# Nanobody variants against a helical face of UPF0122 protein GX754_09155

The nanobody covered a mostly helical surface of UPF0122 protein GX754_09155, from Eubacteriales. This surface brought together a stretch near the N-terminus, a helix from the middle of the chain and the acidic C-terminal tip. All structures and outcomes described here were computed, and none rests on a binding measurement.

Target sequence: MKNVYEIGLLADFYGQLLTRRQYEIIDMYYNNDYSLGEIAEHLGISRQGVYDNLKRGKNLLIGFEKKMGLVEKHLKREYAVKKIMELISELDARDTNSNNREGYRKIVECLESLKED

Starting nanobody sequence: EVQLVESGGGVVQPGGSLRLSCAASGFTIRNYMIYWYRQAAGIERELIAAIRSSSITGYVDSVKGRFTISRDNSENTMYLQMNSLRAEDTGLYYCATADARTRRGRSDYWGQGTLVTVSS

Here is the predicted structure of the unmutated complex.
């Protein structure tokens, strides 16, 4: 089961590849929690038209990720940075040698520079 | 006057290499995702490579291992290094950008394209 967060993240990475209408509908539904009826009213189209755009847009996003893997690579990098940050924090907390604090600080600065956004 | 200008296309023999450039002006590329597309005659444009502001890259299988996308934020320029070119790589190559910070998936910034012809 694909959750709302996962589809929203795909749209952040691949929305350039959707039509403007497809992206608007995906964004409203998955990122802004609009109902099909609310989207239809807002865009002046039928509920079936909204559903068709959602279905097509979602399938395109999933297909792009199967081909490109950008989200997977992003999540792997984000997890690795988070894990290293946790390990450094643990080492810093247990280290009684004040000469090492600058080293820990520099490592954290390097890790912060790797964060996207 | 926002512009993307592709260059570096040309005629090349199979197995050859080309380096495409996409120079941006009127905005800075630092926080933008960059895409390269190609379009063969009579076919819709297809995404072939992408690079995020973090330099995470992605490629479709047909170019993986042969093409390398890169960016130079100091020169405000993006690149596509194409090696081991094949006849099926023939087409117009376009760059496009999208702002990574706004979580908007579409950008109106497109280049005019540069033609790559791989003679068989």
């Amino acid at each position: 089961m694909k959750n709302v967060y996962e589809i929203g993240l795909l749209a952040d990475f691949y929305g350039q590849l959707l039509t403007r209408r497809q992206y608007e509908i995906i964004d409203m539904y998955y990122n802004n929690d609009y109902s099909l009826g609310e989207i239809a009213e807002h865009l002046g189209i039928s509920r079936q038209g909204v559903y068709d755009n959602l279905k097509r847009g979602k399938n395109l996003l999933i297909g792009f990720e199967k081909k490109m893997g950008l989200v997977e690579k992003h999540l792997k990098r984000e997890y690795a940075v988070k894990k290293i940050m946790e390990l450094i924090s643990e080492l810093d907390a247990r280290d009684t040698n004040s000469n090492n604090r600058e080293g820990y600080r520099k490592i954290v600065e390097c890790l912060e520079s790797l964060k996207e956004d | 006057e926002v512009q993307l200008v592709e260059s570096g296309g040309g005629v090349v023999q199979p197995g050859g290499s080309l380096r495409l450039s996409c120079a941006a002006s009127g905005f800075t590329i630092r926080n933008y995702m960059i895409y390269w597309y190609r379009q063969a005659a009579g076919i819709e444009r297809e995404l072939i490579a992408a690079i995020r502001s973090s330099s995470i890259t992605g490629y479709v299988d047909s170019v993986k291992g042969r093409f390398t996308i890169s960016r130079d934020n100091s020169e405000n320029t993006m690149y596509l290094q194409m090696n081991s070119l094949r006849a099926e790589d023939t087409g117009l190559y376009y760059c496009a950008t999208a702002d990574a910070r706004t979580r908007r998936g579409r950008s109106d910034y497109w280049g005019q394209g540069t033609l790559v012809t791989v003679s068989s």

Residues are numbered sequentially along each chain, not by an antibody scheme. In the starting model, the binder's CDR3 loop lay against target residues Asp12, Gln16, Leu18, Thr19 and Tyr23, while CDR2 met Phe13, Lys73, His74, Arg77 and Glu116. From the binder's framework, Tyr37 rested on target Leu17 and Leu47 on target Met68. Each mutant was built on, and compared with, the best sequence up to that point, called the working design.

## CDR2 against the middle helix and acidic tip

The first mutant changed binder isoleucine 56 to leucine, and it was predicted to bind as tightly as the starting design. Isoleucine had packed against target Lys73, His74 and Arg77; leucine kept the last two and traded Lys73 for Leu70. Hydrogen bonds from binder Ser54 and Arg106 disappeared at no evident cost. Either aliphatic side chain seemed to suit this patch, and Ile56 stayed.

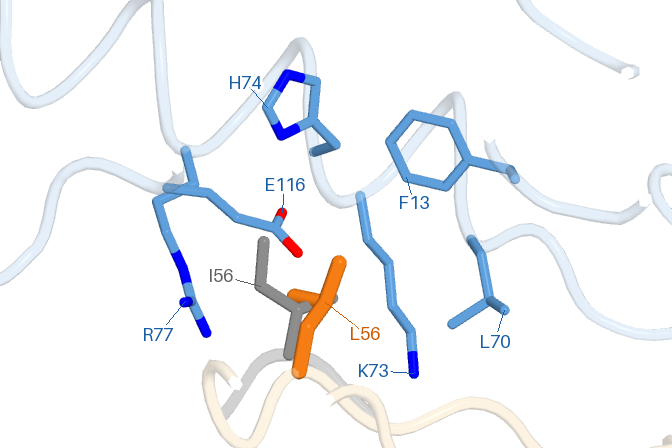
Isoleucine 56 to leucine, with the old side chain in gray, the new one in orange and target residues, including Leu70, Lys73, His74 and Arg77, in blue. These views use one predicted model apiece and draw its polar contacts as dashes; the description keeps to bonds found in a majority of the models.

Isoleucine 56 to glutamate was modeled next, and it appeared to impair binding. The mutant could not be placed reliably, so its contacts were unknown. An acid might seem a good match for target Lys73 and Arg77, but their long side chains also offer nonpolar surface, which isoleucine and leucine probably used better. The substitution was dropped.

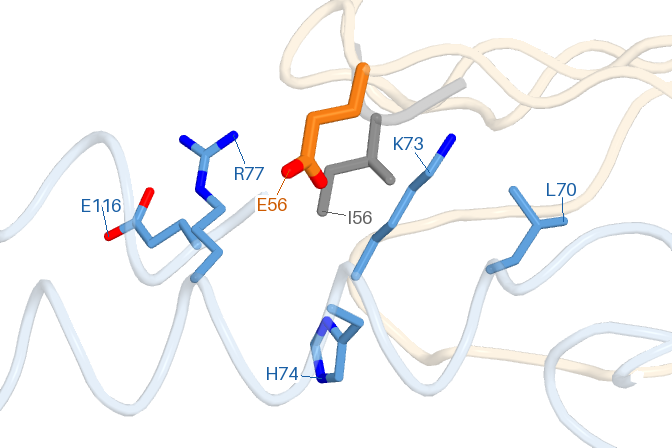
Isoleucine 56 to glutamate, with target Leu70, Lys73, His74, Arg77 and Glu116.

When it came to serine 54 to glutamine, predicted binding stayed where it was. Serine had rested on target Glu116 and hydrogen-bonded to Arg77 through its backbone, whereas glutamine found no lasting partner. Binder Arg52 also lost its salt bridge to Glu116, and binder Ile56 shifted from target Lys73 to Leu70. A new hydrogen bond from binder Ser53 to target Arg77 may have offset the losses. Ser54 was retained.

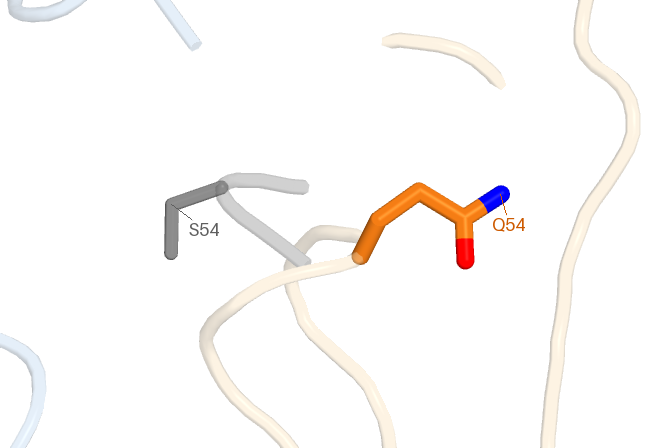
Serine 54 to glutamine, with the old binder laid onto the new pose and no target residue near enough to draw.

## CDR3 along the target backbone

The predicted effect of arginine 106 to glycine was stronger binding. Arginine had lain across target Gln16, Leu18 and Thr19, hydrogen-bonding to the backbone of the first two. Glycine bonded to those same two residues backbone to backbone. Binder Arg103 gained packing on target Tyr23, while the backbone of binder Ser107 lost a hydrogen bond to Gln16. Glycine's small size and conformational freedom plausibly let the two main chains pair directly. This mutant became the working design.

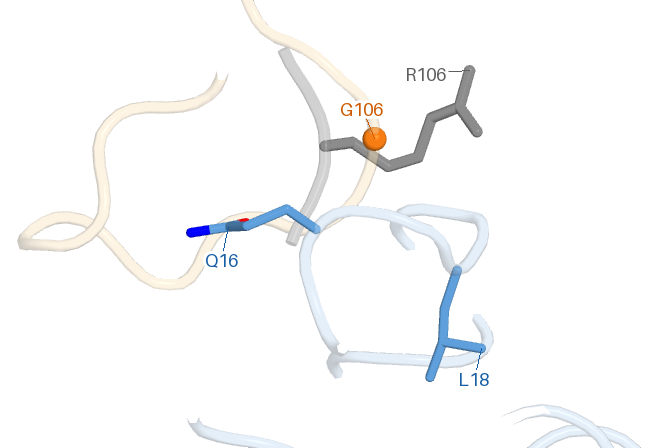
Arginine 106 to glycine beside target Gln16 and Leu18, with the old binder laid onto the new pose.

With glycine 105 changed to isoleucine, modeled binding was weaker than for the working design. Glycine had lightly brushed target Gly15, Gln16, Leu18, Thr19, Arg20 and Tyr23, and the mutant gave no dependable pose. A position so closely surrounded probably had little room for a branched side chain, so Gly105 remained.

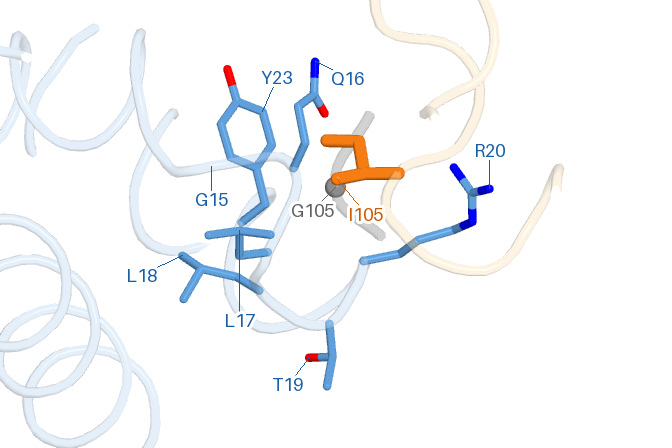
Glycine 105 to isoleucine, overlaid on the earlier pose, with target Gly15 through Arg20 and Tyr23.

## The base of CDR2

In the calculations, alanine 50 to aspartate appeared to compromise binding severely. Alanine had sat just within reach of target Met68 and Leu70, and no convincing arrangement emerged with aspartate. A carboxylate beside these hydrophobic residues would probably lose water without gaining a polar partner. Ala50 was kept.

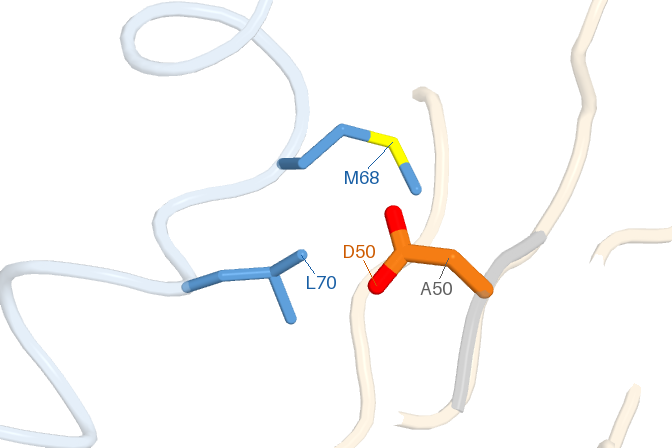
Alanine 50 to aspartate, overlaid on the earlier pose, with target Met68 and Leu70.

## CDR3 around target Gln16

Alanine 98 to tyrosine was evaluated, and the resulting nanobody was predicted to bind as tightly as the working design. Both side chains packed against target Gln16. Binder Tyr35 left target Leu17 for Gln16 and the Phe13 backbone, gaining hydrogen bonds to both, but binder Gly106 lost its backbone pairing. Gains and losses may have canceled, and the tyrosine was not adopted.

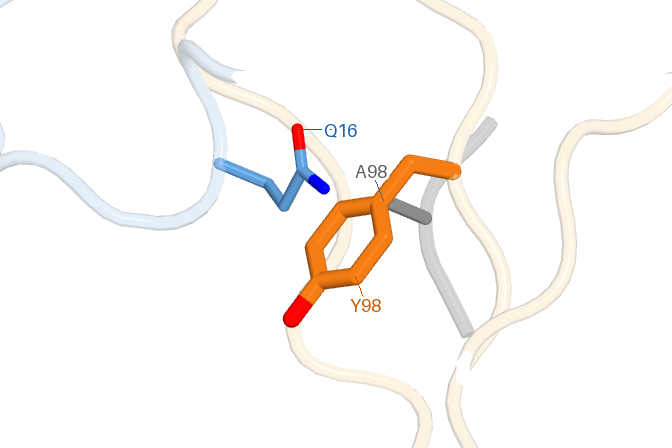
Alanine 98 to tyrosine, with target Gln16.

Modeling alanine 100 to threonine appeared to leave binding unaffected. Alanine had only grazed target Gln16, and threonine made no persistent contact, which suggested that this side chain contributed little. The working design was unchanged.

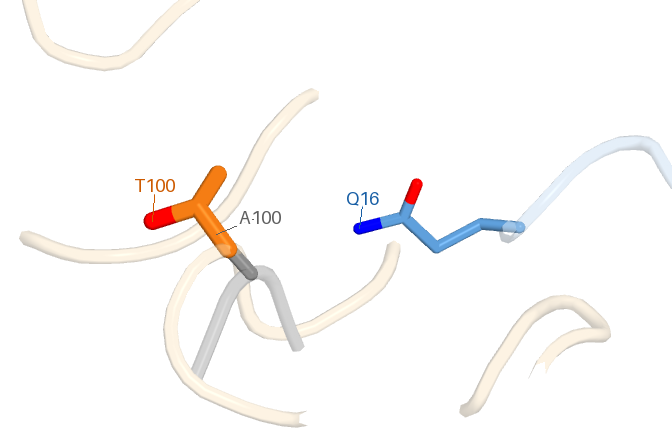
Alanine 100 to threonine, with target Gln16.

As for serine 107 to leucine, predicted binding got much better. Serine had contributed a main-chain hydrogen bond to the backbone of target Gln16. Leucine instead packed against both Gln16 and Leu17, and covering this partly nonpolar surface probably outweighed the loss of packing between binder Arg103 and target Tyr23. Leu107 joined Gly106 in the working design.

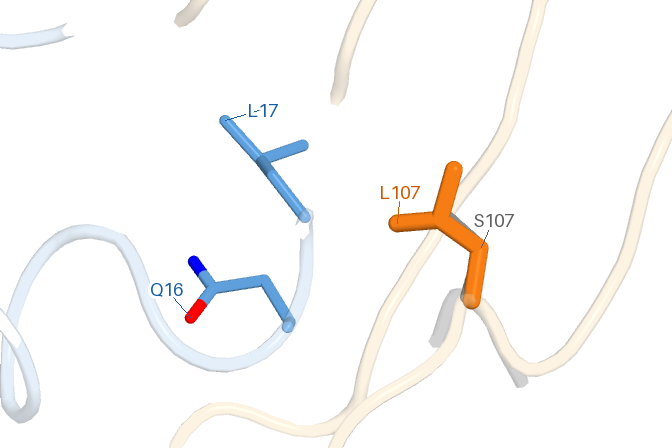
Serine 107 to leucine, with target Gln16 and Leu17.

## CDR2 between target Phe13 and the C-terminus

The predicted effect of arginine 52 to phenylalanine was weaker binding. Arginine had leaned on target Phe13 and Leu70 while forming a salt bridge with Glu116. Phenylalanine kept only Phe13, and binder Ser54 stopped packing on Glu116. New contacts from binder Thr102 and Arg103 apparently did not compensate. Arginine's combination of length and charge seemed better suited to a site with both nonpolar and acidic residues, and it was retained.

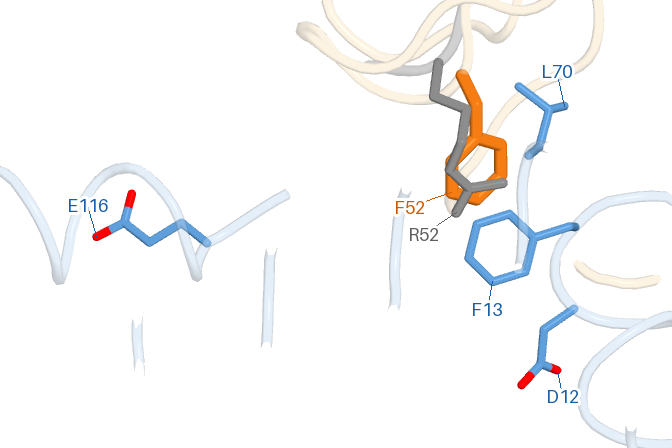
Arginine 52 to phenylalanine, with target Asp12, Phe13, Leu70 and Glu116.

With serine 54 changed to leucine, computed binding was weaker than for the working design. Serine had hydrogen-bonded to target Glu116 and, through its backbone, to Arg77, whereas leucine merely skimmed Asp117. Binder Arg52 switched its salt bridge from target Glu116 to Asp12, binder Val60 left target Lys67, and binder Ile56 gained target Leu70. Since glutamine had been tolerated in an earlier background without serine's contacts, the penalty may have come from putting a hydrophobic group in charged surroundings. Ser54 stayed.

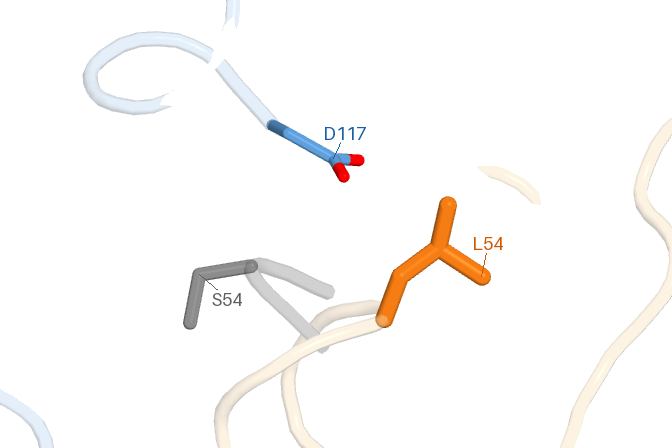
Serine 54 to leucine near target Asp117, with the old binder laid onto the new pose.

## CDR1 facing target Gln16 and Leu17

According to the model, methionine 33 to asparagine appeared to boost binding. Methionine had hardly reached target Gln16, but asparagine hydrogen-bonded to it, as did the backbone of binder Asp99. Binder Arg52 gained a hydrogen bond to the target Phe13 backbone, although target Glu116 lost both its salt bridge to that arginine and its packing with binder Ser54. A short amide, able to donate and accept hydrogen bonds, seemed a good partner for glutamine. Asn33 was carried forward.

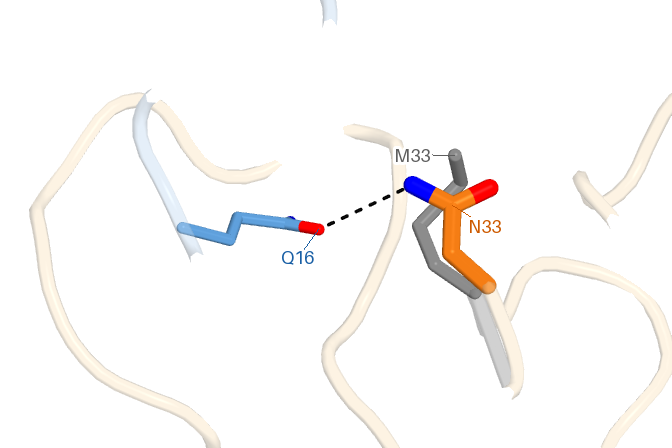
Methionine 33 to asparagine, with target Gln16.

The next substitution evaluated was tyrosine 35 to lysine, and the result was predicted to be a far looser binder than the working design. Tyrosine had hydrogen-bonded to target Gln16 while resting on Leu17. The mutant's placement was too uncertain to read, but a flexible, charged chain probably could not replace a ring that served polar and nonpolar neighbors at once. Tyr35 was kept.

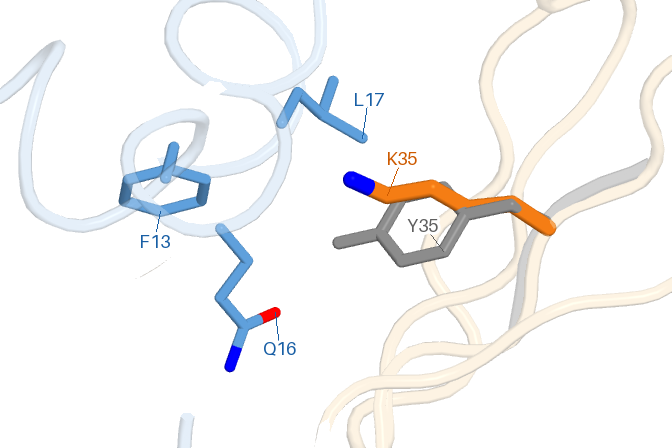
Tyrosine 35 to lysine, overlaid on the earlier pose, with target Phe13, Gln16 and Leu17.

When asparagine 33 to aspartate was modeled, it appeared to impair binding. Aspartate preserved the hydrogen bond to target Gln16, yet the backbone of binder Asp99 lost its own bond to that residue, and binder Arg103 lost a salt bridge to target Asp27. Binder Tyr35 gained packing on Gln16. Because the two side chains are so similar in shape, the added charge or missing donor may have unsettled CDR3. Asn33 remained.

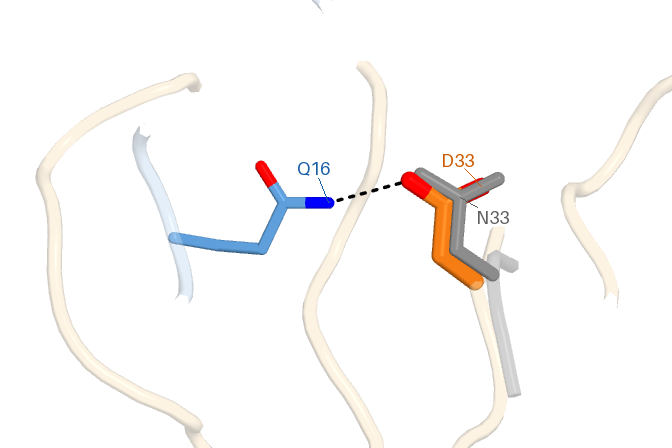
Asparagine 33 to aspartate, with target Gln16.

## Along CDR3 and CDR2

For alanine 100 to serine, predicted binding stayed where it was. Both residues made only glancing contact with target Gln16. As with threonine, the added hydroxyl found no steady partner on the target, and Ala100 was left in place.

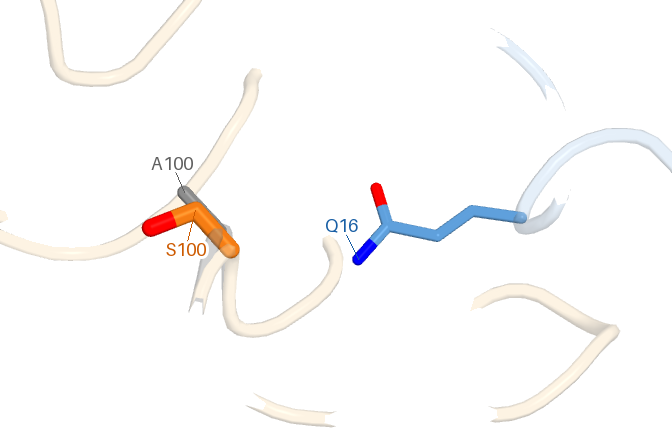
Alanine 100 to serine, with target Gln16.

Tyrosine 59 to glutamine was predicted to make binding neither stronger nor weaker. Old and new side chains both lay at the fringe of target Lys67 and Met68, so the ring seemed to add little. The working design kept Tyr59.

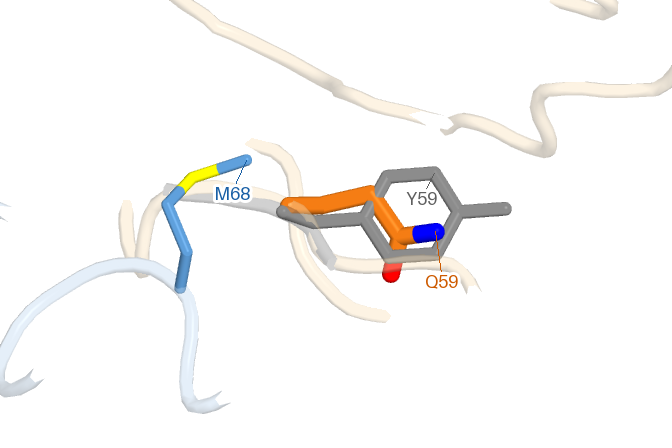
Tyrosine 59 to glutamine, with target Met68.

With tyrosine 59 changed to valine, modeled binding was about the same as for the working design. Valine had the same faint contact with target Lys67 and Met68, and binder Arg103 picked up packing on target Tyr23 without evident benefit. Aromatic, polar and aliphatic residues had thus fared alike here, and valine was not adopted.

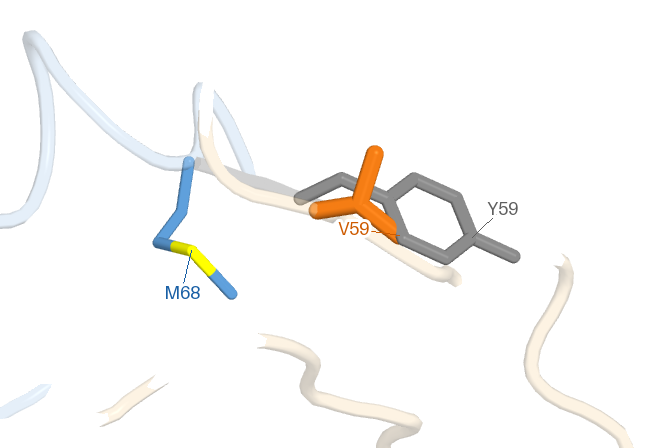
Tyrosine 59 to valine, with target Met68.

In the calculations, threonine 57 to serine appeared to be neutral. Both residues hydrogen-bonded to target Lys73 through their backbone, an interaction that presumably had no need of threonine's methyl group. Thr57 stayed.

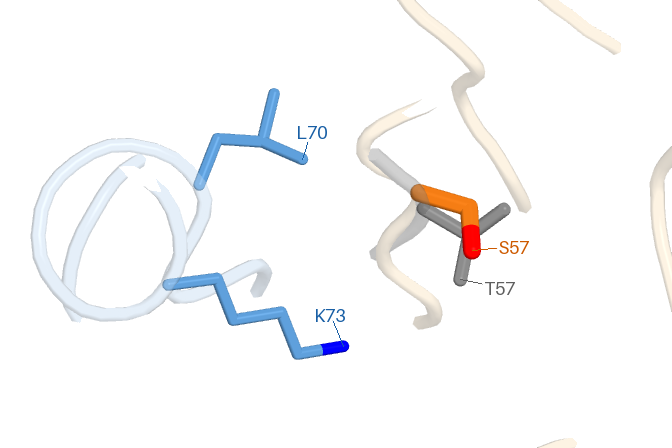
Threonine 57 to serine, with target Leu70 and Lys73.

Leucine 107 to tryptophan was evaluated, and the mutant was predicted to bind far more loosely than the working design. Leucine at this stage packed on target Gln16, and tryptophan reached both Gln16 and Leu17. However, binder Asn33 and Asp99 lost their hydrogen bonds to Gln16, and binder Tyr35 left Leu17 while gaining a bond to the target Phe13 backbone. The bulky indole probably crowded its neighbors out of their contacts, and Leu107 was retained.

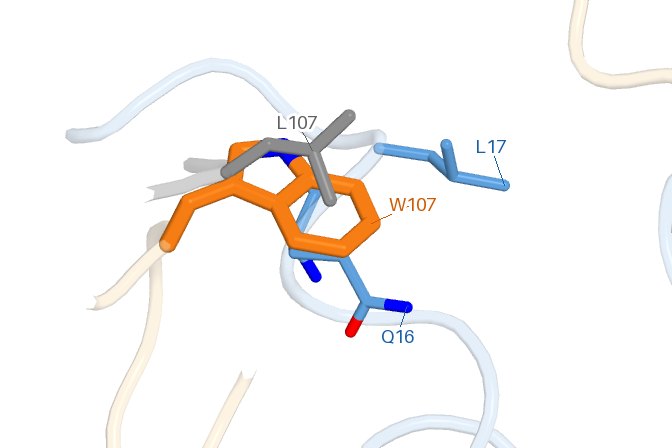
Leucine 107 to tryptophan, with target Gln16 and Leu17.

## The whole interface

The best design combined methionine 33 to asparagine, arginine 106 to glycine and serine 107 to leucine. It was predicted to bind far better than the starting nanobody, with moderate confidence in the modeled interface.

Final nanobody sequence: EVQLVESGGGVVQPGGSLRLSCAASGFTIRNYNIYWYRQAAGIERELIAAIRSSSITGYVDSVKGRFTISRDNSENTMYLQMNSLRAEDTGLYYCATADARTRRGGLDYWGQGTLVTVSS

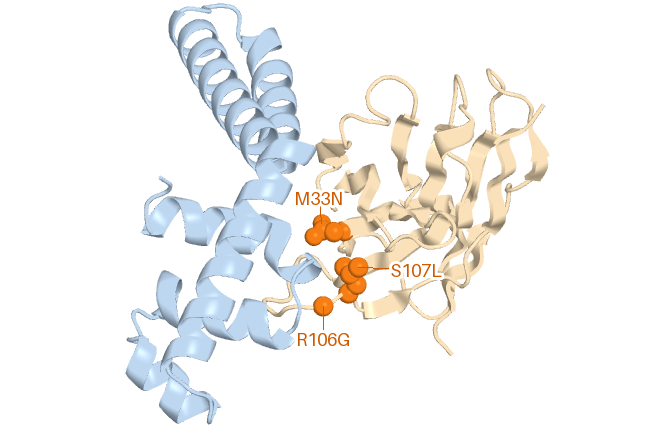
The final complex, with the target in pale blue, the binder in pale orange and side chains that differ from the start as orange spheres.

The predictions favored a binder that closely surrounded target Gln16. On the nanobody, that meant a neutral amide at 33, tyrosine at 35 reaching across to target Leu17, glycine at 106 for backbone pairing and a medium-sized hydrophobic side chain at 107. The target's middle helix was covered by aliphatic residues at binder positions 47 and 56. Arginines met the target's acids in the final model, with binder Arg52 bridging to Asp117 and binder Arg103 to Asp12 and Asp27, and a polar residue was preferred at binder position 54.

Binder positions 57, 59, 98 and 100 tolerated the substitutions tried but offered no predicted gain. The models disfavored acids at 33 and 56, phenylalanine at 52, leucine at 54 and branched bulk at 105. They argued most strongly against aspartate at 50, lysine at 35 and a ring as large as tryptophan's at 107.